Interviewer: A methionine sits between a lysine and an asparagine on a helix of our target, a bacterial DUF1844 domain-containing protein. The binder is a nanobody, numbered sequentially along its chain.

The target: MTDESYTEKQLFDMLISQSVYGVWIALGKMKNPVTDTTEVDLRSASLQIDMLEMINSRMEASLDENEKQYIDKILSELKMNFVEEEKKEEHSNDDTENKK

The starting nanobody: QVQLVESGGGLVQAGGSLRLSCAASGFTLSDYFTHWYRQAPGKEREWVAAINDDGDYTHYADSVKGRFTISRDNAKNTVYLQMNSLKPEDTAVYYCNVYKLKGAHISEEYWGQGTQVTVSS

Here is the predicted structure of the unmutated complex.
């Protein structure tokens, strides 16, 4: 009976993986499986990154060293890609308001 | 006084190399993400490379992969861009951008003044 259940660690890994995948979809870096398209949704990406960071912060004392390193690395990667996409939209808006 | 200063630009022959530096004073880069951007005359600013705060993750634009390497030396409070196999298309003013994040939001951001790189054919 109990062997049929996922462990706490397995559930945590699944939650993190789902969160990371959701951010990549929102950044337009992976295909949205529902729409079969790639679309950038910065509001959704920002929210999901914030949620992932909150989870990491609350769980920090319980994480093993490999988990800490992985989450720190993937958060850095997600955040850098978010800033890159955010600046693309900012730059495009500047082009439409060309002051030349 | 907070300063972020790029250096190392100049004129170089195609196929040559340059190393750009982005040095911070008045604050500590170890908590900041760093991107390099470049802007050629008459073109939009183009992202080139990024490195995270502790230096264990880097990311490059396709146009520079395998030729450029971003690195950091937190003890010297400096980020570097090693540019090898330079092409005339790499001619631009190169800008260093550093930022600190709270969640997905920029909480502090600094730009350098830029350093000119000119690659002659």

How much do we know about the pair?

Designer: Every structure and outcome here is computed, with no experimental check. That methionine is the target's M80, and the starting nanobody, our first running best, has no reliable placement on the target.

Interviewer: What happens with L101W/I106L in CDR3?

Designer: Predicted binding is reduced. Neither version docks convincingly, so there are no contacts to explain why.

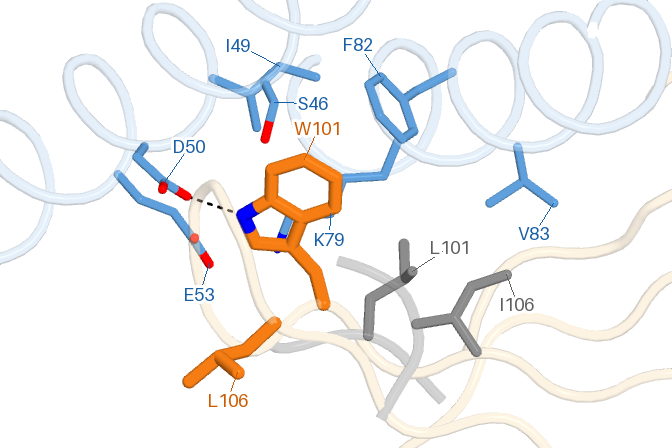
L101W/I106L near target I49, K79 and F82, with old side chains gray, new ones orange and target residues blue. These views use one predicted model apiece and draw its polar contacts as dashes; the text follows the consensus of the predictions, so the two can differ.

Interviewer: And D53I/Y57K in CDR2?

Designer: It is predicted to bind worse. The loop loses an acid and gains a base, but its placement stays uncertain.

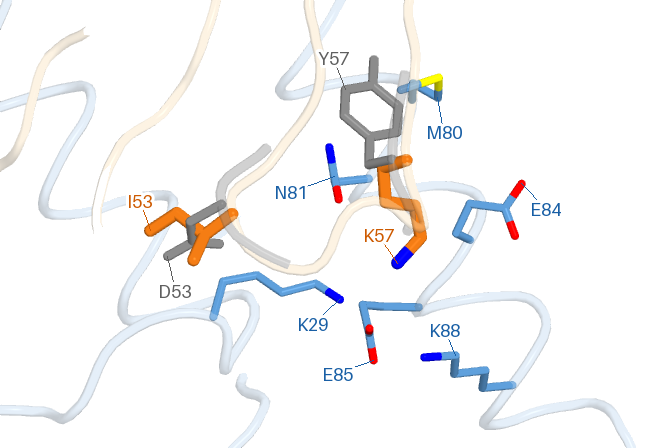
D53I/Y57K near target M80, N81 and E84, with the old binder laid onto the new pose.

Interviewer: What about N52S/Y99D?

Designer: Predicted binding is reduced. With smaller side chains in CDR2 and CDR3, there is still no dependable interface to interpret.

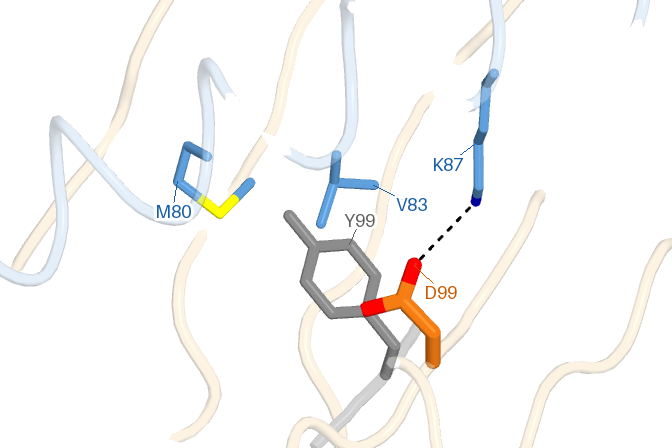
Y99D near target M80, V83 and K87.

Interviewer: How does Y57L/Y99I fare?

Designer: Predicted binding is greatly improved, and this becomes the running best. A defined pose appears, with binder L57 against target E77 and M80, and binder I99 against target V83. Compact hydrocarbon side chains plausibly fit this helix better than tyrosines, though this trial cannot divide the credit.

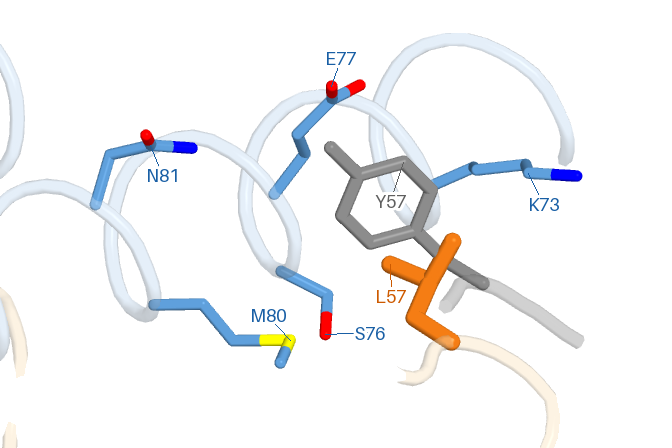
Y57L near target S76, E77 and M80.

Interviewer: From there, F33S/L57Y/A104P/I106R?

Designer: It is predicted to bind far worse, and the pose is lost. In the running best, F33 of CDR1 lies against target S76, K79 and M80, while A104 of CDR3 rests on target S46, I49 and F82. Both change along with L57, so no single mutation can be blamed yet. Binder I106 has no lasting contact to lose.

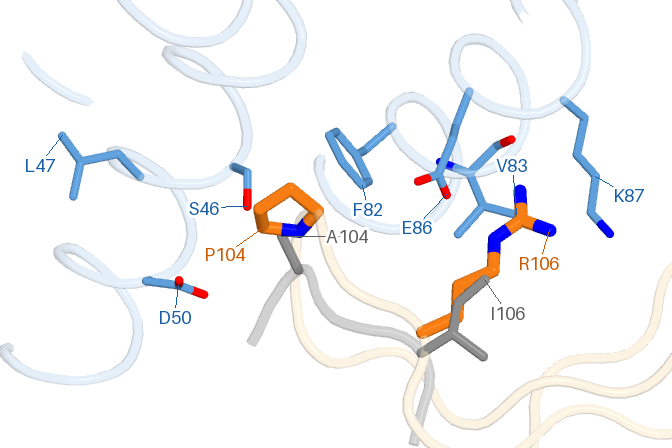
A104P/I106R near target S46, D50 and F82, laid onto the earlier pose.

Interviewer: What does F33H/I51L do?

Designer: Predicted binding is sharply reduced, with no trustworthy pose. Histidine is smaller and more polar than phenylalanine and may cover target M80 and the stem of K79 less well. Binder I51 only grazes M80, but its replacement could also disturb CDR2.

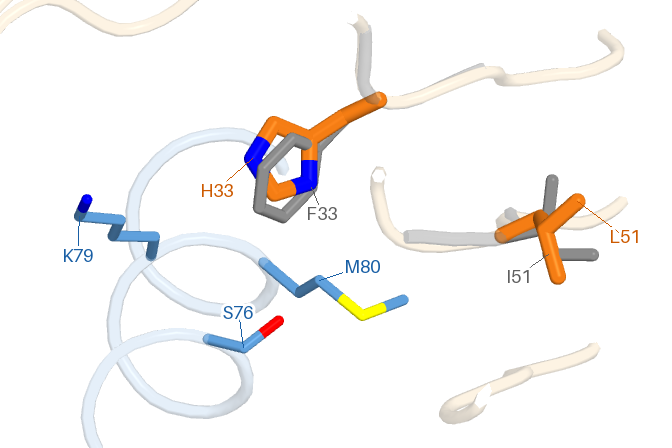
F33H/I51L near target S76, K79 and M80, laid onto the earlier pose.

Interviewer: And D53K/L57K/N97D/H105L?

Designer: The variant is predicted to bind much worse and no longer docks reliably. Binder D53 and N97 only brush target S76 and K87, but L57 gives up its nonpolar side chain, and leucine cannot replace H105's hydrogen bond to target D50. Any of these changes could contribute.

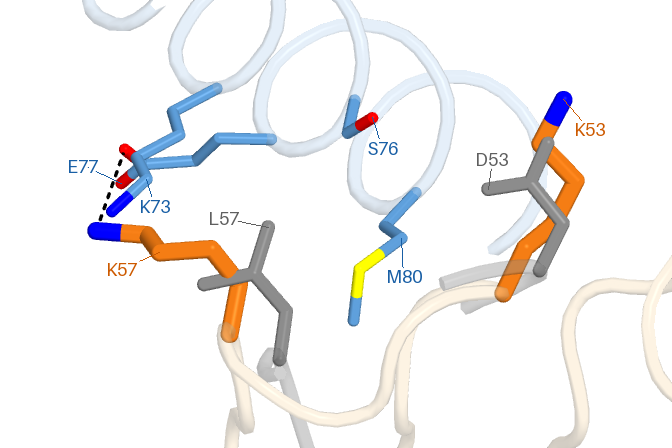
D53K/L57K near target S76, E77 and M80.

Interviewer: What about L57N alone?

Designer: Predicted binding is reduced. Asparagine still meets target M80 but loses the packing against E77. It is close to leucine in size, so its polarity is a likely cost.

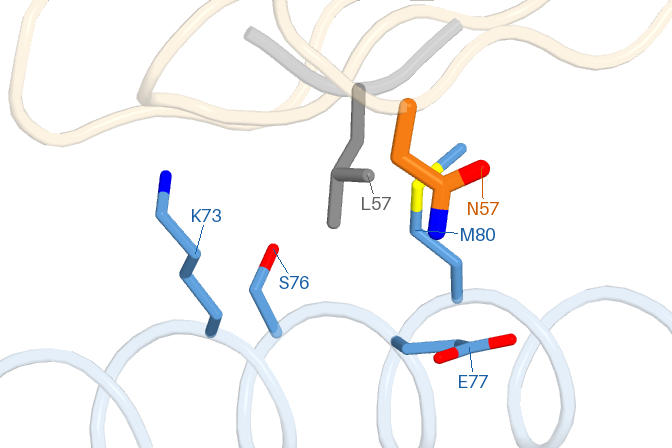
L57N near target E77 and M80.

Interviewer: And A104P alone?

Designer: Predicted binding is greatly reduced, and the pose dissolves. Besides packing on target S46, I49 and F82, the alanine hydrogen-bonds to D50 through its backbone. Proline has no backbone NH to donate and constrains the loop, either of which could explain the loss.

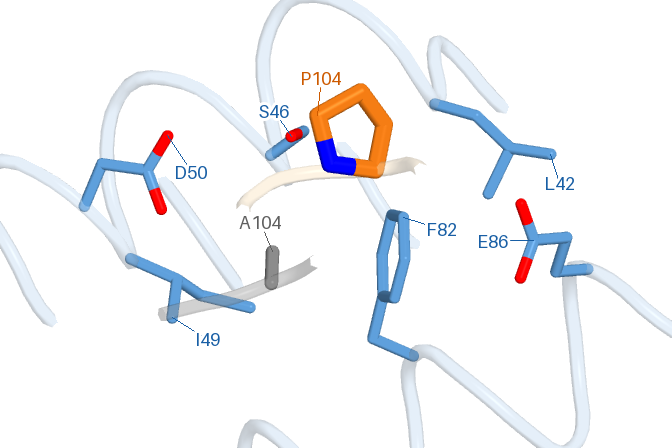
A104P near target S46, I49, D50 and F82, laid onto the earlier pose.

Interviewer: What if L57Y restores the original tyrosine?

Designer: That is predicted to bind far worse, with no settled pose. So I99 is not enough by itself, and leucine's fit against target E77 and M80 matters in this background.

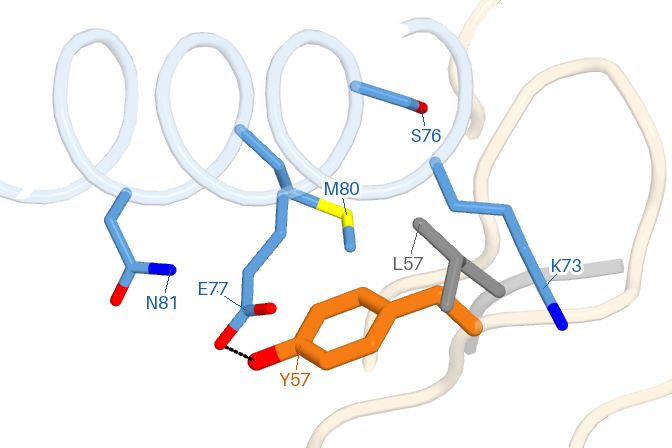
L57Y near target E77, M80 and N81.

Interviewer: What comes of D53E in the binder?

Designer: Predicted binding is greatly improved, making it the running best. Aspartate scarcely reaches target S76, whereas glutamate, one carbon longer, hydrogen-bonds to it. That reach is the likely benefit, and it comes despite the loss of binder N52's packing on target M80 and binder E109's salt bridge to target K87.

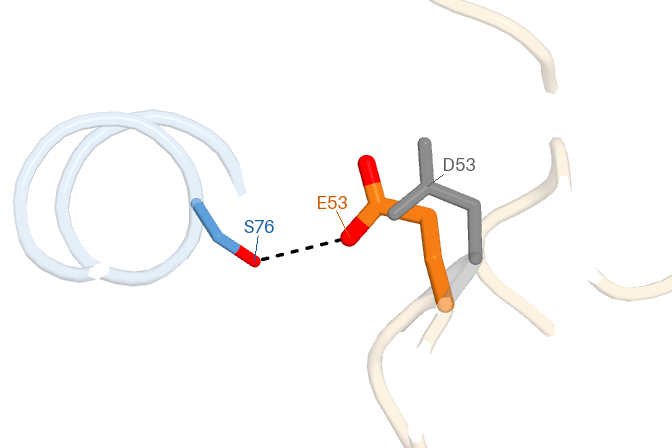
D53E near target S76.

Interviewer: Then T34A/I51V/S107T/E109R?

Designer: It is predicted to bind better, and all four mutations pass into the running best. Binder V51 skims target M80 just as isoleucine does, and the other three positions have no consistent contact before or after. These contacts don't account for the gain.

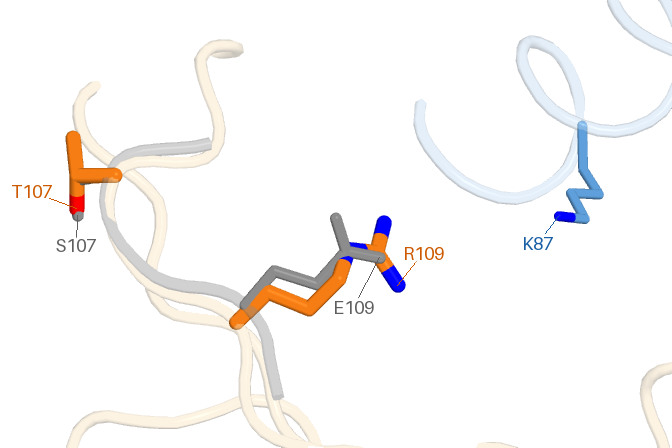
S107T/E109R near target K87.

Interviewer: How about F33Y/L57Y?

Designer: Predicted binding is reduced, although the pose survives. Binder Y33 keeps the packing on target S76, K79 and M80 and adds a hydrogen bond to the S76 backbone. Where binder L57 now packs only on target E77, tyrosine also reaches M80 and hydrogen-bonds to N81. Binder A50 meets M80 too. More contacts need not mean a better design, and these leave the decline unexplained.

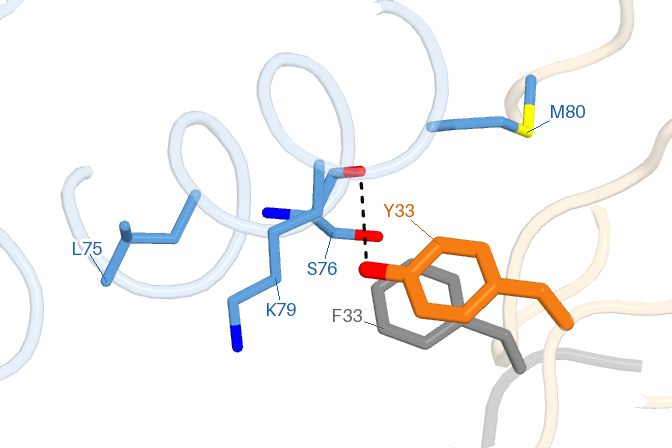
F33Y near target S76, K79 and M80.

Interviewer: What does L101V do in CDR3?

Designer: It is predicted to bind much worse. Both side chains pack on target K79, so the contacts offer no clear reason. Valine is shorter and branches nearer the backbone, which might change the loop's shape.

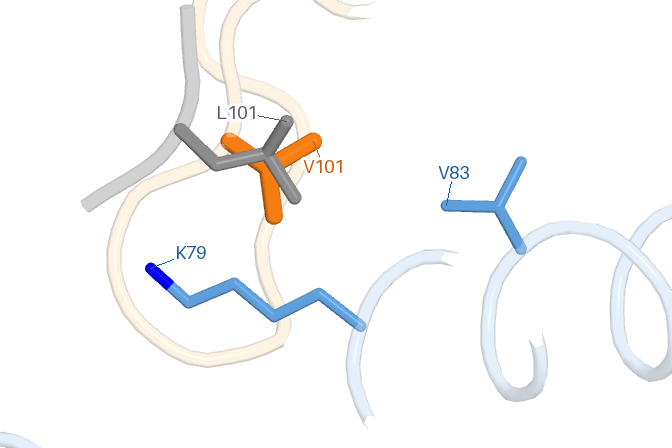
L101V near target K79 and V83.

Interviewer: And L57I?

Designer: Predicted binding is essentially unchanged, and the running best keeps leucine. Isoleucine holds target E77 and adds M80, while binder L101 loses its contact with K79. Either aliphatic shape seems acceptable at position 57.

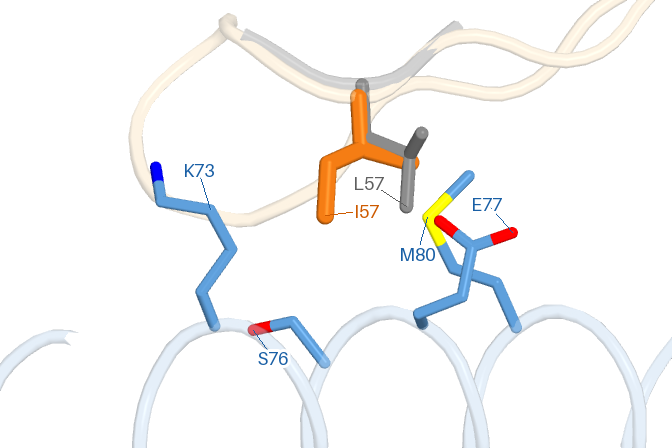
L57I near target E77 and M80.

Interviewer: What happens with V51L/L57I/L101I/G103A?

Designer: Predicted binding is heavily reduced, and no clear pose remains. L57I is tolerated alone, which points toward the others. Binder G103 makes a backbone hydrogen bond to the target's E53, and a methyl group might upset that turn. But the residues beside target K79 and M80, binder L101 and V51, change too.

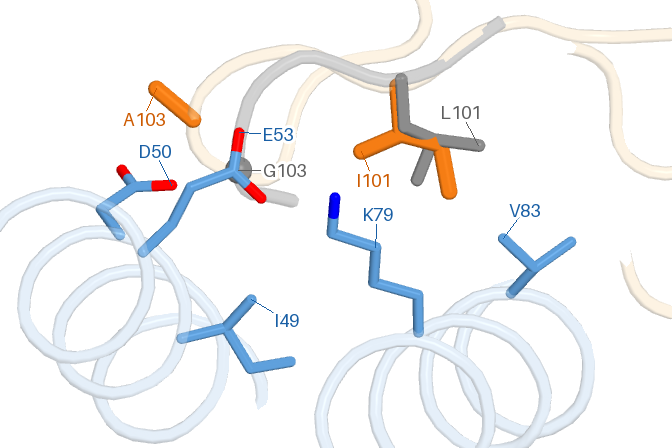
L101I/G103A near target D50, E53 and K79, laid onto the earlier pose.

Interviewer: And L101G/A104P?

Designer: This is predicted to bind far worse, in a different pose. Binder G101 just brushes target K73 instead of packing on K79. Binder P104 leaves the patch around target D50 for S17 and Y70, with a backbone hydrogen bond to Y70. Those new contacts apparently do not make up for the old ones.

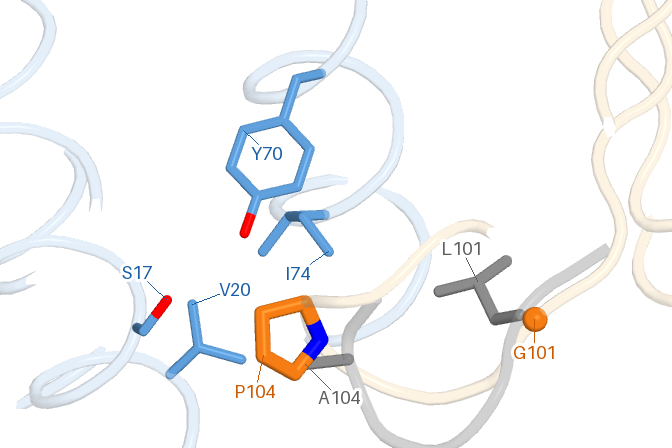
L101G/A104P near target S17 and Y70, with the old binder laid onto the new pose.

Interviewer: What about V51G/N52D/G103H/A104G?

Designer: Predicted binding is greatly reduced, and the placement becomes unreliable. In the running best, N52 hydrogen-bonds to target S76 and again packs on M80, so aspartate puts a charge beside that methionine. The CDR3 tip gains bulk at 103 and loses the methyl that meets target I49 and F82. The effects cannot be separated.

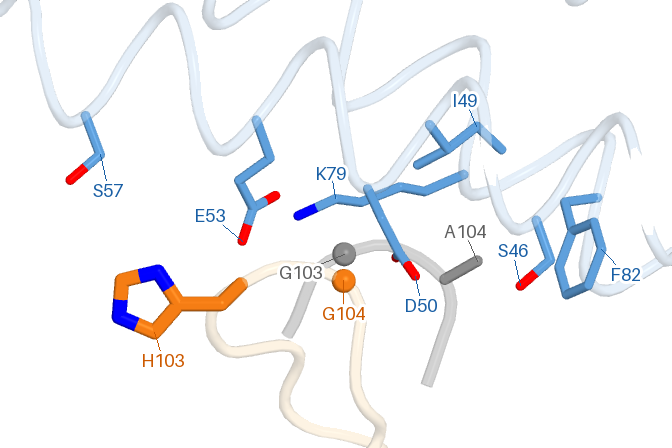
G103H/A104G near target I49, D50, E53 and F82, laid onto the earlier pose.

Interviewer: And T58R in CDR2?

Designer: Predicted binding is about the same, so threonine stays. Either residue only skims target M80, which suggests a peripheral position.

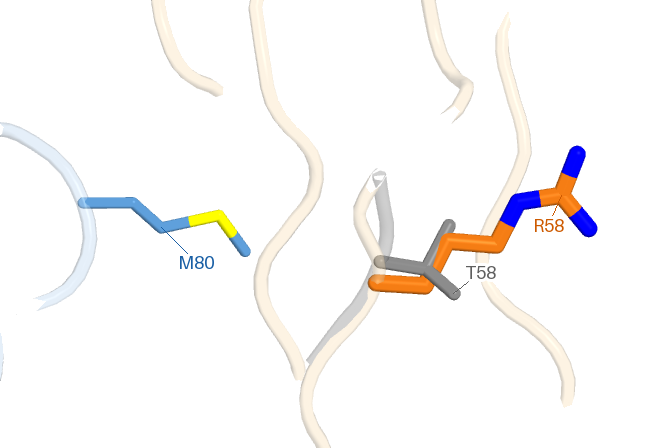
T58R near target M80.

Interviewer: Which design comes out best overall?

Designer: The one carrying T34A/I51V/D53E/Y57L/Y99I/S107T/E109R. It is predicted to bind far better than the start, with a confidently modelled interface.

Its sequence: QVQLVESGGGLVQAGGSLRLSCAASGFTLSDYFAHWYRQAPGKEREWVAAVNEDGDLTHYADSVKGRFTISRDNAKNTVYLQMNSLKPEDTAVYYCNVIKLKGAHITERYWGQGTQVTVSS

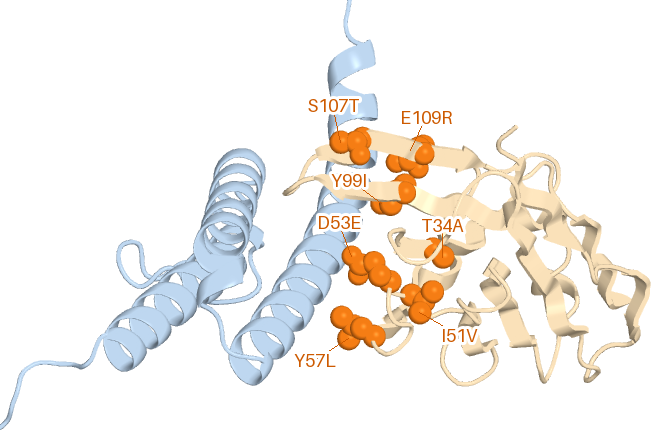
The final complex, target pale blue and binder pale orange, with side chains that differ from the start as orange spheres.

Interviewer: So what does this target want from a binder?

Designer: The predictions favor nonpolar cover along the helix bearing M80: binder F33 over target S76, K79 and M80, leucine or isoleucine at 57 against E77, I99 on V83, and L101 beside K79. Polar partners flank that cover. Binder N52 and E53 hydrogen-bond to target S76, with glutamate preferred to aspartate at 53, and binder H59 packs on M80 while hydrogen-bonding to E84.

At the second patch, they favor keeping the small residues of the CDR3 tip. The backbones of binder G103 and A104 bond to target E53 and D50 respectively, the alanine sits against S46, I49 and F82, and binder H105 also bonds to D50.

They disfavor proline at 104, valine at 101, and asparagine or tyrosine at 57. Replacing F33 or G103 also goes with worse predicted binding, though only ever alongside other mutations.